The target is a galectin from Spodoptera.

Target sequence: MYTTIMNPGTPSTIAIPGGIFPGQIIRFKGSTPLAARRFGIDFQYNKNIAFHFNPRFTDGHIVRNHYISGLWGNEETSGGLPLTRGSSFEIVFVCHYDRFKVMLNGEHFTDFMHRVPFHRITHIDVSHDVIIDEIDFEGTPPPKDYLSNDAEGVCGPY

Starting binder: FLADLPPDPDDERYAEDVRTYRRMVRIANELDRIAAERGDEEALEAIDRLFEVIEEVRQRLAAAQ

Predicted complex (target, then binder):
């Protein structure tokens, strides 16, 4: 399946077509202003953030965290900030059974282990100093009995 | 980035524990999918508690030296 959302604006909240599933690829193409301080891509359900992805140019790292029941969890900040202010970028999120994989400009950046069930996620919020040109939703939901068949050790390169 | 993990790539016990952790996450997510499809709020609450335990396991694995 393949769905594209063009120029959603910032800030914006986007319903995820078909929901989140293992093997799904979500691709953001965009840029930042030259004076960008920070921006956010949040995977949300209700008032919660299952996965907060927050490049902070002023701090020199990308914060990853969750926000559940009014409380932030422990920040992950490793890997630096391999994005350049004022430049175009591609950020790719790949949902796996146990984690999100994140690629920046074609290079693996980090894994974020699921802290809440990924099936809860319903929306993406895009915020602050970013311009999103498009969001691509790619992939086919696995069969309902994928626990019996779809161990990562027996399927393709991922 | 798994910088907190022990530097011993031949530690079979640790590798098995990581694989077990990953299986627990996969099973818990499938249970969540089923409960959500059924609108089973009690099951969803139980799965929230399960993910709290799973996160404790992850933290212990990350702290293993």
């Amino acid at each position: 399946m393949y769905t594209t959302i063009m120029n959603p604006g910032t800030p914006s909240t986007i319903a995820i077509p078909g929901g989140i599933f293992p093997g799904q690829i979500i691709r953001f193409k965009g840029s930042t202003p030259l004076a960008a301080r920070r921006f956010g891509i949040d995977f949300q359900y209700n008032k919660n953030i299952a996965f907060h992805f927050n490049p902070r140019f002023t701090d020199g790292h990308i914060v990853r965290n969750h926000y559940i029941s009014g409380l932030w969890g422990n920040e992950e900040t490793s890997g630096g900030l391999p994005l350049t202010r004022g430049s175009s970028f591609e950020i790719v999120f790949v949902c796996h059974y146990d984690r999100f994989k994140v690629m920046l400009n074609g290079e693996h950046f980090t894994d974020f282990m699921h802290r809440v069930p990924f099936h809860r996620i319903t929306h993406i919020d895009v915020s602050h100093d970013v311009i999103i040109d498009e969001i691509d939703f790619e992939g086919t939901p696995p069969p309902k009995d994928y626990l019996s068949n779809d161990a990562e050790g027996v399927c393709g390169p991922y | 980035f798994l910088a907190d993990l022990p530097p011993d790539p031949d530690d079979e016990r640790y590798a098995e524990d990581v694989r077990t952790y990953r299986r627990m996450v996969r099973i818990a997510n499938e249970l969540d999918r089923i409960a959500a499809e059924r609108g089973d709020e009690e099951a969803l609450e139980a799965i929230d508690r399960l993910f709290e335990v799973i996160e404790e396991v992850r933290q212990r694995l990350a702290a293993a030296q």

All structures and binding changes here are computed from predicted interfaces, and none is measured.

## Step 1

Three swaps enter the starting binder, the first template: asparagine 29 to histidine in helix 1, and glutamate 52 to glutamine and arginine 58 to phenylalanine in helix 2. The set is expected to reduce affinity.

In the template, Asn29 hydrogen-bonds to the backbone of target Tyr97 and Phe118, Arg58 rests against target Met113, and Glu52 has no lasting partner. The variant cannot be placed reliably. A histidine ring may fit the backbone site poorly, but no swap is isolated.

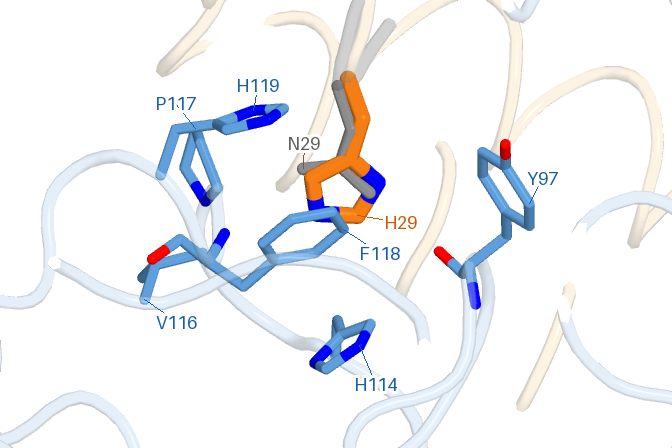
Asparagine 29 to histidine near target Tyr97, Phe118 and His119, with the old side chain gray, the new one orange and target residues blue. The close-ups each come from a single predicted structure, whose polar contacts are dashed; the text follows the consensus of the predictions, so the two can differ.

## Step 2

Asparagine 29 to tyrosine comes with two helix 2 swaps, aspartate 48 to glutamine and glutamine 59 to threonine. The result is a much poorer predicted binder.

Binder Asp48 forms a salt bridge with target Arg120 that neutral glutamine cannot keep, and tyrosine is far larger than Asn29. Gln59 only grazes target Asn74. With no dependable pose for the variant, lost charge and crowding are both just possibilities.

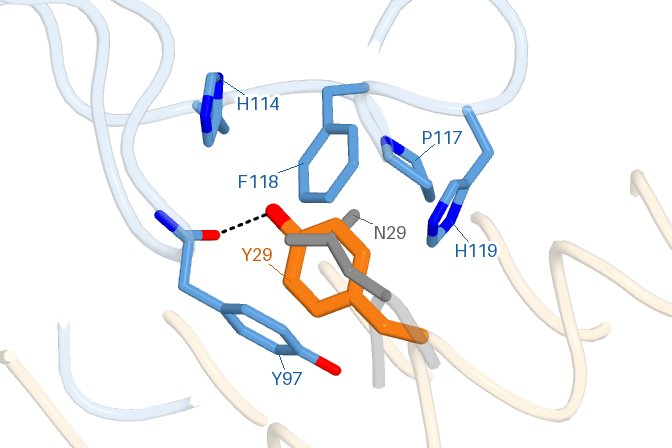
Asparagine 29 to tyrosine beside target Tyr97, Pro117 and Phe118.

## Step 3

The single swap is arginine 22 to aspartate, in helix 1. It is predicted to impair binding severely.

Binder Arg22 pairs with target Asp98 while lying near the like-charged target Arg99. The variant's position is uncertain, but placing one carboxylate beside another at Asp98 probably causes repulsion.

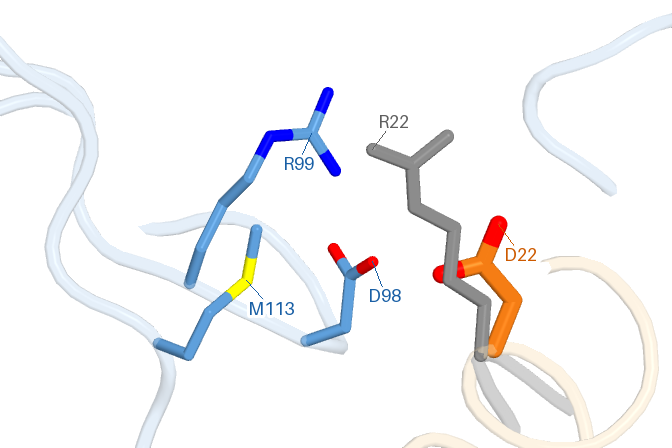
Arginine 22 to aspartate, overlaid on the template's pose, near target Asp98 and Arg99.

## Step 4

Helix 1 takes arginine 33 to proline. The modelled interface deteriorates.

Binder Arg33 donates a hydrogen bond to the backbone of target Lys144, and the variant finds no convincing placement. Proline lacks the amide hydrogen a helix needs, so distortion of this contact-bearing helix is a likely cause.

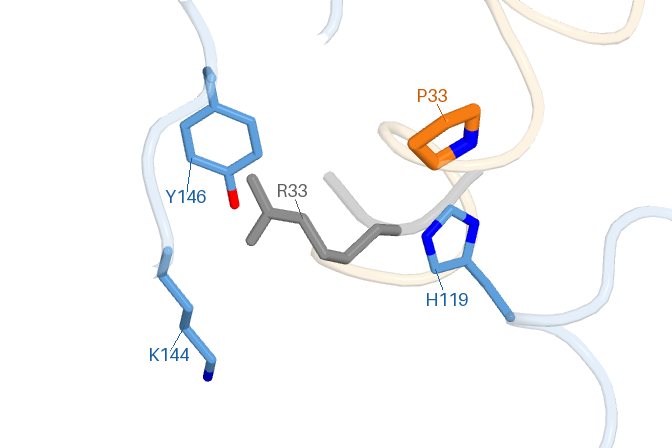
Arginine 33 to proline near target His119, Lys144 and Tyr146.

## Step 5

This step combines valine 25 to leucine in helix 1 with phenylalanine 51 to leucine and arginine 58 to tryptophan in helix 2. Together they are computed to be unfavorable.

In the template, Val25 leans on target Asp98, Phe51 covers target Val116 and Pro117, and Arg58 meets target Met113. The new contacts are unresolved. Leucine may cover the nonpolar patch less well than a flat ring, though either other swap could be responsible.

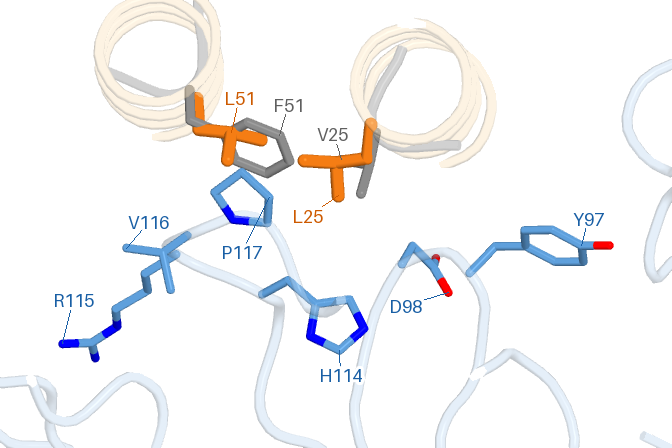
Phenylalanine 51 to leucine and valine 25 to leucine, overlaid on the template's pose, near target Asp98, Val116 and Pro117.

## Step 6

The swaps are arginine 26 to asparagine and aspartate 32 to tyrosine in helix 1, plus phenylalanine 51 to tyrosine. They are expected to reduce affinity sharply.

Binder Arg26 lies along target Tyr97, and Asp32 touches target Pro117 while pairing with target Arg120. The variant shortens the first, removes the charge of the second and brings a hydroxyl to Phe51's nonpolar patch. Any of these could matter, and no trustworthy pose separates them.

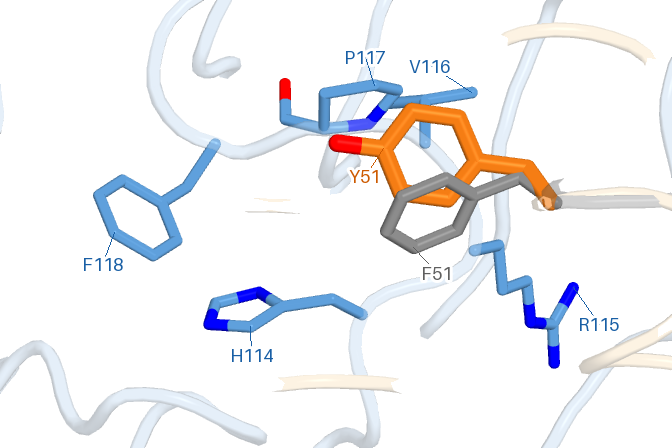
Phenylalanine 51 to tyrosine, overlaid on the template's pose, beside target Arg115, Val116 and Pro117.

## Step 7

The swap is arginine 22 to serine. The modelled interface improves greatly, and this variant becomes the template.

Binder Ser22 replaces the salt bridge to target Asp98 with a hydrogen bond and no longer holds a positive charge near target Arg99. The binder shifts, and its Arg58 leaves target Met113. Read with step 3, this suggests that a small neutral donor suits the adjacent opposite charges better than either charged residue, each of which repels one neighbor.

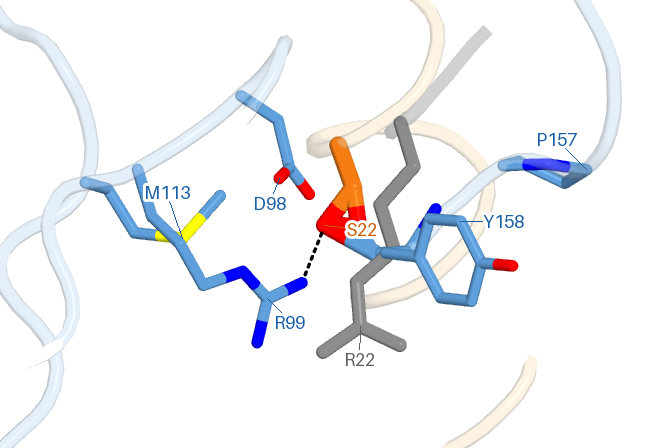
Arginine 22 to serine beside target Asp98 and Arg99.

## Step 8

Next is aspartate 48 to glutamate, in helix 2. It is predicted to improve binding and is carried forward.

Binder Glu48 keeps the salt bridge to target Arg120 and now also lies against its side chain, as does binder Leu44. The extra methylene probably lets the acid reach its partner while adding surface contact.

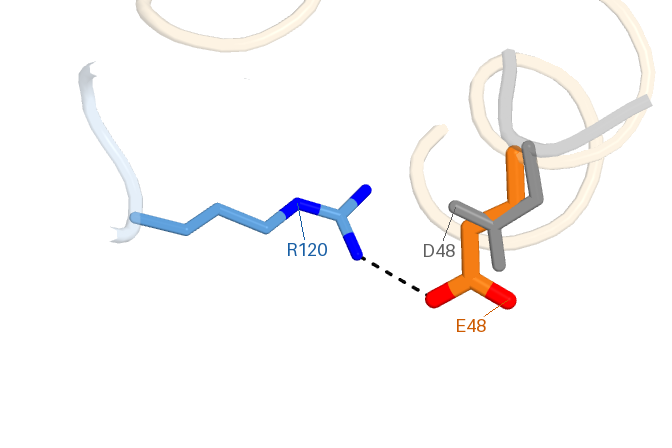
Aspartate 48 to glutamate facing target Arg120.

## Step 9

Valine 25 to isoleucine joins arginine 58 to phenylalanine and glutamine 59 to arginine. The combination is computed to be strongly unfavorable.

Binder Ile25 retains valine's contacts with target Asp98 and His114. In this template, Arg58 pairs with target Glu76 and Gln59 hydrogen-bonds to target Asn74; Phe58 has no stable partner, and Arg59 only brushes Asn74. The binder's Phe1 and Asp4 move against Glu76, bringing two acids together. These changes around Glu76 and Asn74 seem likelier causes than the isoleucine, though none is isolated.

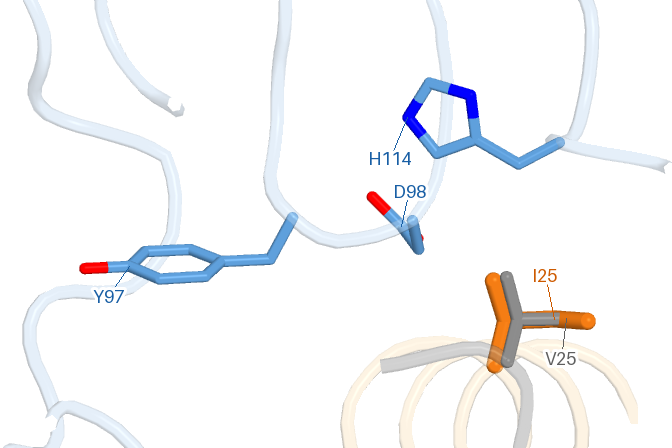
Valine 25 to isoleucine among target Tyr97, Asp98 and His114.

## Step 10

Asparagine 29 to arginine, aspartate 32 to methionine and arginine 58 to threonine enter together. Predicted binding is badly impaired.

The binder residues replaced are those bonding to the backbone of target Phe118, to target Arg120 and to target Glu76, respectively. Methionine and threonine cannot form salt bridges, and arginine may be too long at 29. The variant has no settled orientation, so the loss cannot be apportioned.

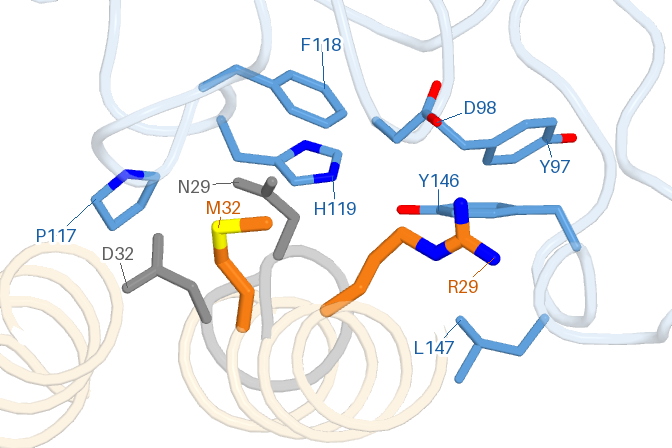
Asparagine 29 to arginine and aspartate 32 to methionine, overlaid on the template's pose, near target Tyr97, Pro117 and Phe118.

## Step 11

Helix 1 takes glutamate 30 to methionine, while helix 2 takes glutamate 55 to glutamine and arginine 58 to leucine. Predicted affinity is essentially unchanged, and the template stays.

Binder Met30 settles against target Tyr97 and Leu147, where glutamate only skimmed Leu147. Gln55 preserves contact with target Arg115. Leu58 trades the bridge to target Glu76 for nonpolar contact with target Met113, and removes a positive charge near Arg115. Gains and losses may cancel; the Glu76 bridge appears dispensable in this combination.

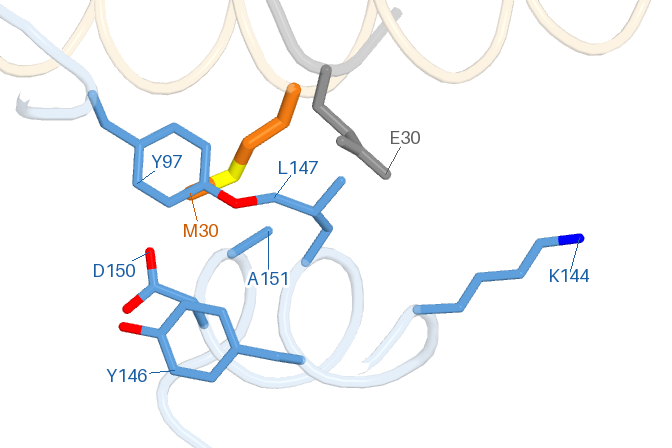
Glutamate 30 to methionine near target Tyr97 and Leu147.

## Step 12

At the binder's N-terminal loop, the swap is phenylalanine 1 to leucine. It is computed to be neutral and is not kept.

Neither residue holds a persistent contact with the target, consistent with a loose end that tolerates either nonpolar side chain.

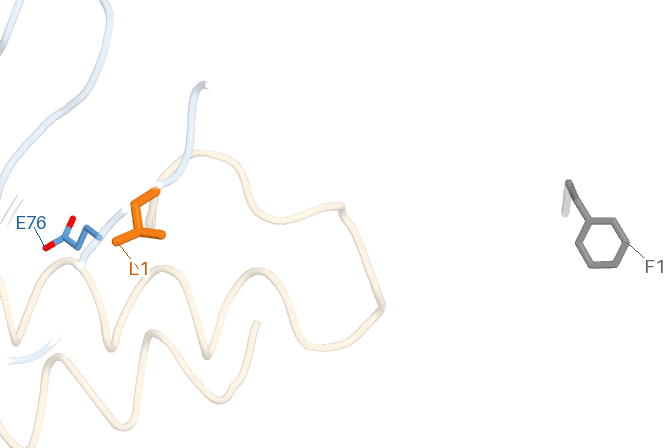
Phenylalanine 1 to leucine, with the old binder overlaid on the new pose, near target Glu76.

## Step 13

The swap is arginine 58 to lysine, in helix 2. The variant is a poorer predicted binder.

Like arginine, binder Lys58 pairs with target Glu76 and sits near the positive target Arg115. Binder Asn29 even gains a backbone hydrogen bond to target His119. The contacts do not explain the decline.

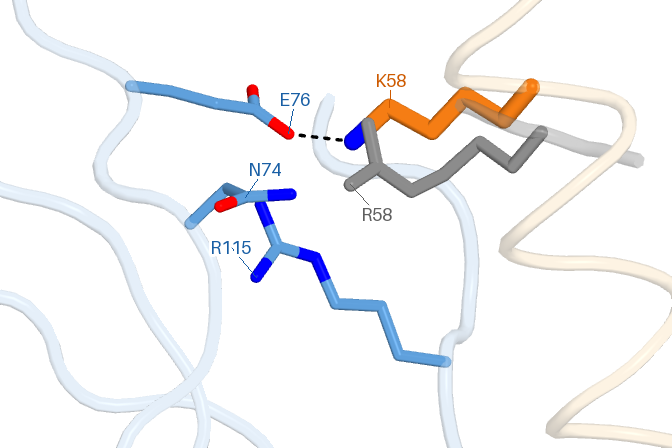
Arginine 58 to lysine near target Asn74, Glu76 and Arg115.

## Step 14

Asparagine 29 to leucine is tried alone. The modelled interface deteriorates drastically.

Leucine is close to asparagine in size but cannot hydrogen-bond through its side chain to the backbone of target Phe118, and the variant cannot be positioned with confidence. This suggests that the site needs the polar amide, and that filling the space is not enough.

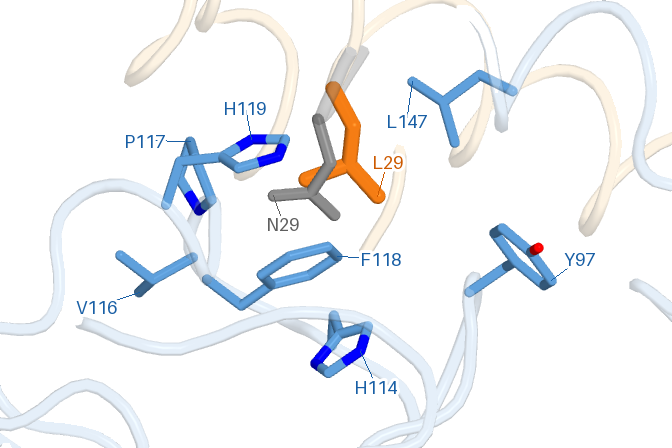
Asparagine 29 to leucine near target Tyr97, Phe118 and His119.

## Step 15

All three swaps lie in helix 1: valine 25 to glycine, asparagine 29 to tyrosine and arginine 33 to tyrosine. A large reduction in affinity is expected.

Binder Tyr29 spreads over target Pro22, Tyr97, Phe118 and His119 but lacks asparagine's backbone hydrogen bond. Tyr33 keeps contact with target His119 and adds Lys144, while Gly25 gives up most of valine's contact. The binder shifts, its Ser22 losing the bond to target Asp98 and its Glu48 no longer lying against target Arg120. The added aromatic contact apparently cannot compensate.

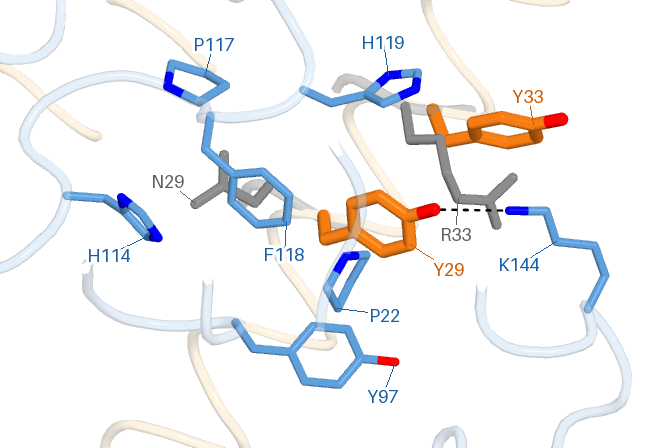
Asparagine 29 to tyrosine and arginine 33 to tyrosine near target Tyr97, Phe118, His119 and Lys144.

## Step 16

Tyrosine 14 to phenylalanine and valine 25 to isoleucine in helix 1 accompany isoleucine 47 to valine in helix 2. The set is expected to enhance affinity, and all three enter the template.

Binder Ile25 keeps target Asp98 and His114 and extends to Met113. Position 14 stays clear of the target, and 47 remains at the fringe of target Pro117 and Arg120. Binder Asn29 gains a backbone hydrogen bond to target His119, while Gln59 loses its bond to target Asn74. Fuller packing at 25 is a plausible contributor, but isoleucine is not tested alone and also appears in the unfavorable step 9.

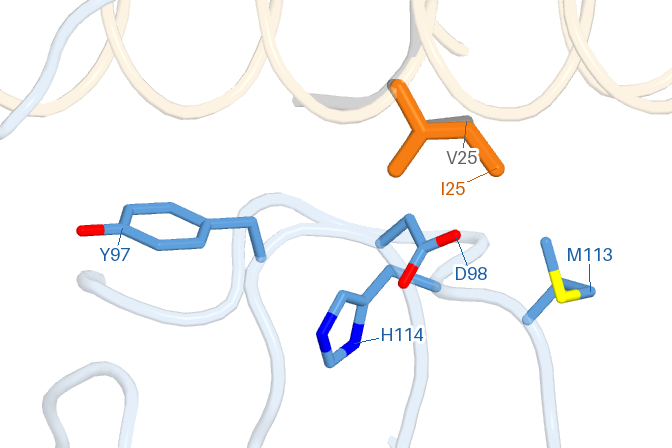
Valine 25 to isoleucine among target Asp98, Met113 and His114.

## Step 17

The N-terminal swap is phenylalanine 1 to glutamate. Predicted binding holds about level, so the template stays.

In this template, Phe1 touches target Met113, and its backbone hydrogen-bonds to target Glu76 and Asp111. Glu1 keeps none of this. These contacts, absent in step 12, probably belong to a mobile tail and contribute little.

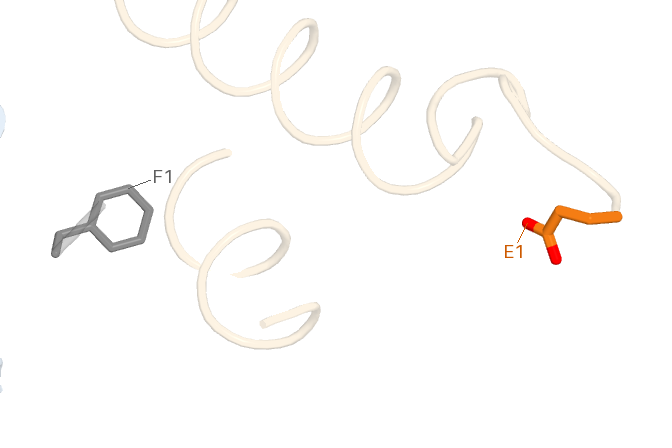
Phenylalanine 1 to glutamate, with the old binder overlaid on the new pose and no target residue close enough to draw.

## Step 18

Helix 1 takes arginine 33 to glutamate. No real change in affinity is expected, and the swap is not kept.

Binder Arg33 rests on target His119, whereas Glu33 touches and hydrogen-bonds to both His119 and Tyr146. The extra bonds bring no computed gain, perhaps because they only replace bonds to water. Tolerance of either charge supports helix distortion as proline's problem in step 4.

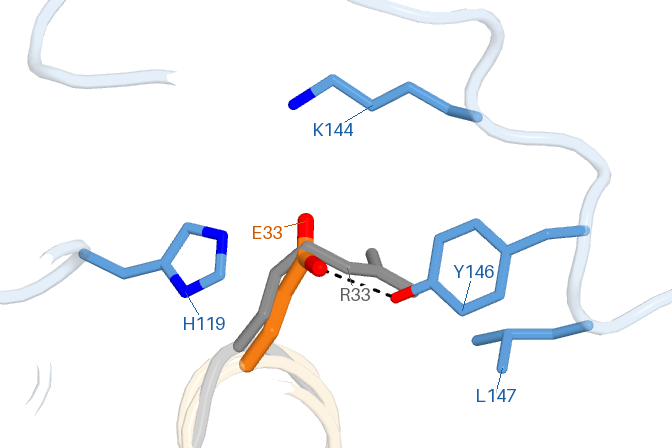
Arginine 33 to glutamate near target His119 and Tyr146.

## The final template

The best design is the one from step 16, a far better predicted binder than the start, with a confidently modelled interface. It carries Phe14, Ser22, Ile25, Val47 and Glu48.

Final binder: FLADLPPDPDDERFAEDVRTYSRMIRIANELDRIAAERGDEEALEAVERLFEVIEEVRQRLAAAQ

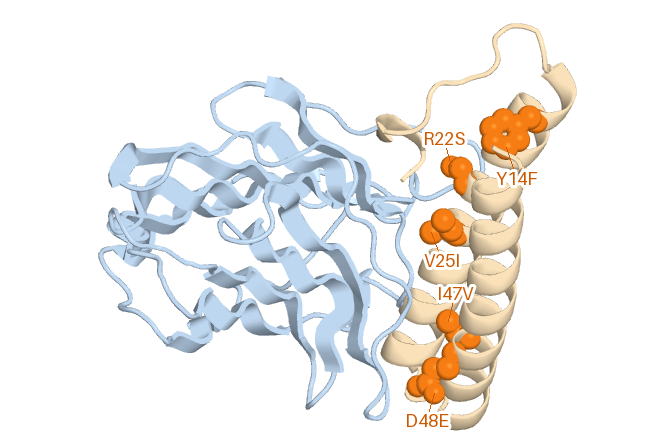
The final complex, with the target pale blue, the binder pale orange and side chains that differ from the start as orange spheres.

The predictions favor a binder whose helices grip the target loops around Tyr97 and Asp98 and from His114 to Arg120. They favor a small neutral hydrogen-bond donor at binder position 22, facing target Asp98, and asparagine at 29, bonding to the backbone of target Tyr97 and Phe118. Target Arg120 is best served by acids at binder 32 and 48, with glutamate preferred to aspartate at 48. A branched nonpolar residue at 25 and phenylalanine at 51, over target Val116 and Pro117, supply packing, although the evidence for 25, 32 and 51 comes only from combined swaps.

Binder positions 1 and 33 allow some variety. At 58, arginine is favored over lysine, and leucine is tolerated in one combination. The predictions argue against a charge at 22, proline at 33 and every tested replacement of Asn29, and they give no reason to add contacts at the expense of the central polar ones.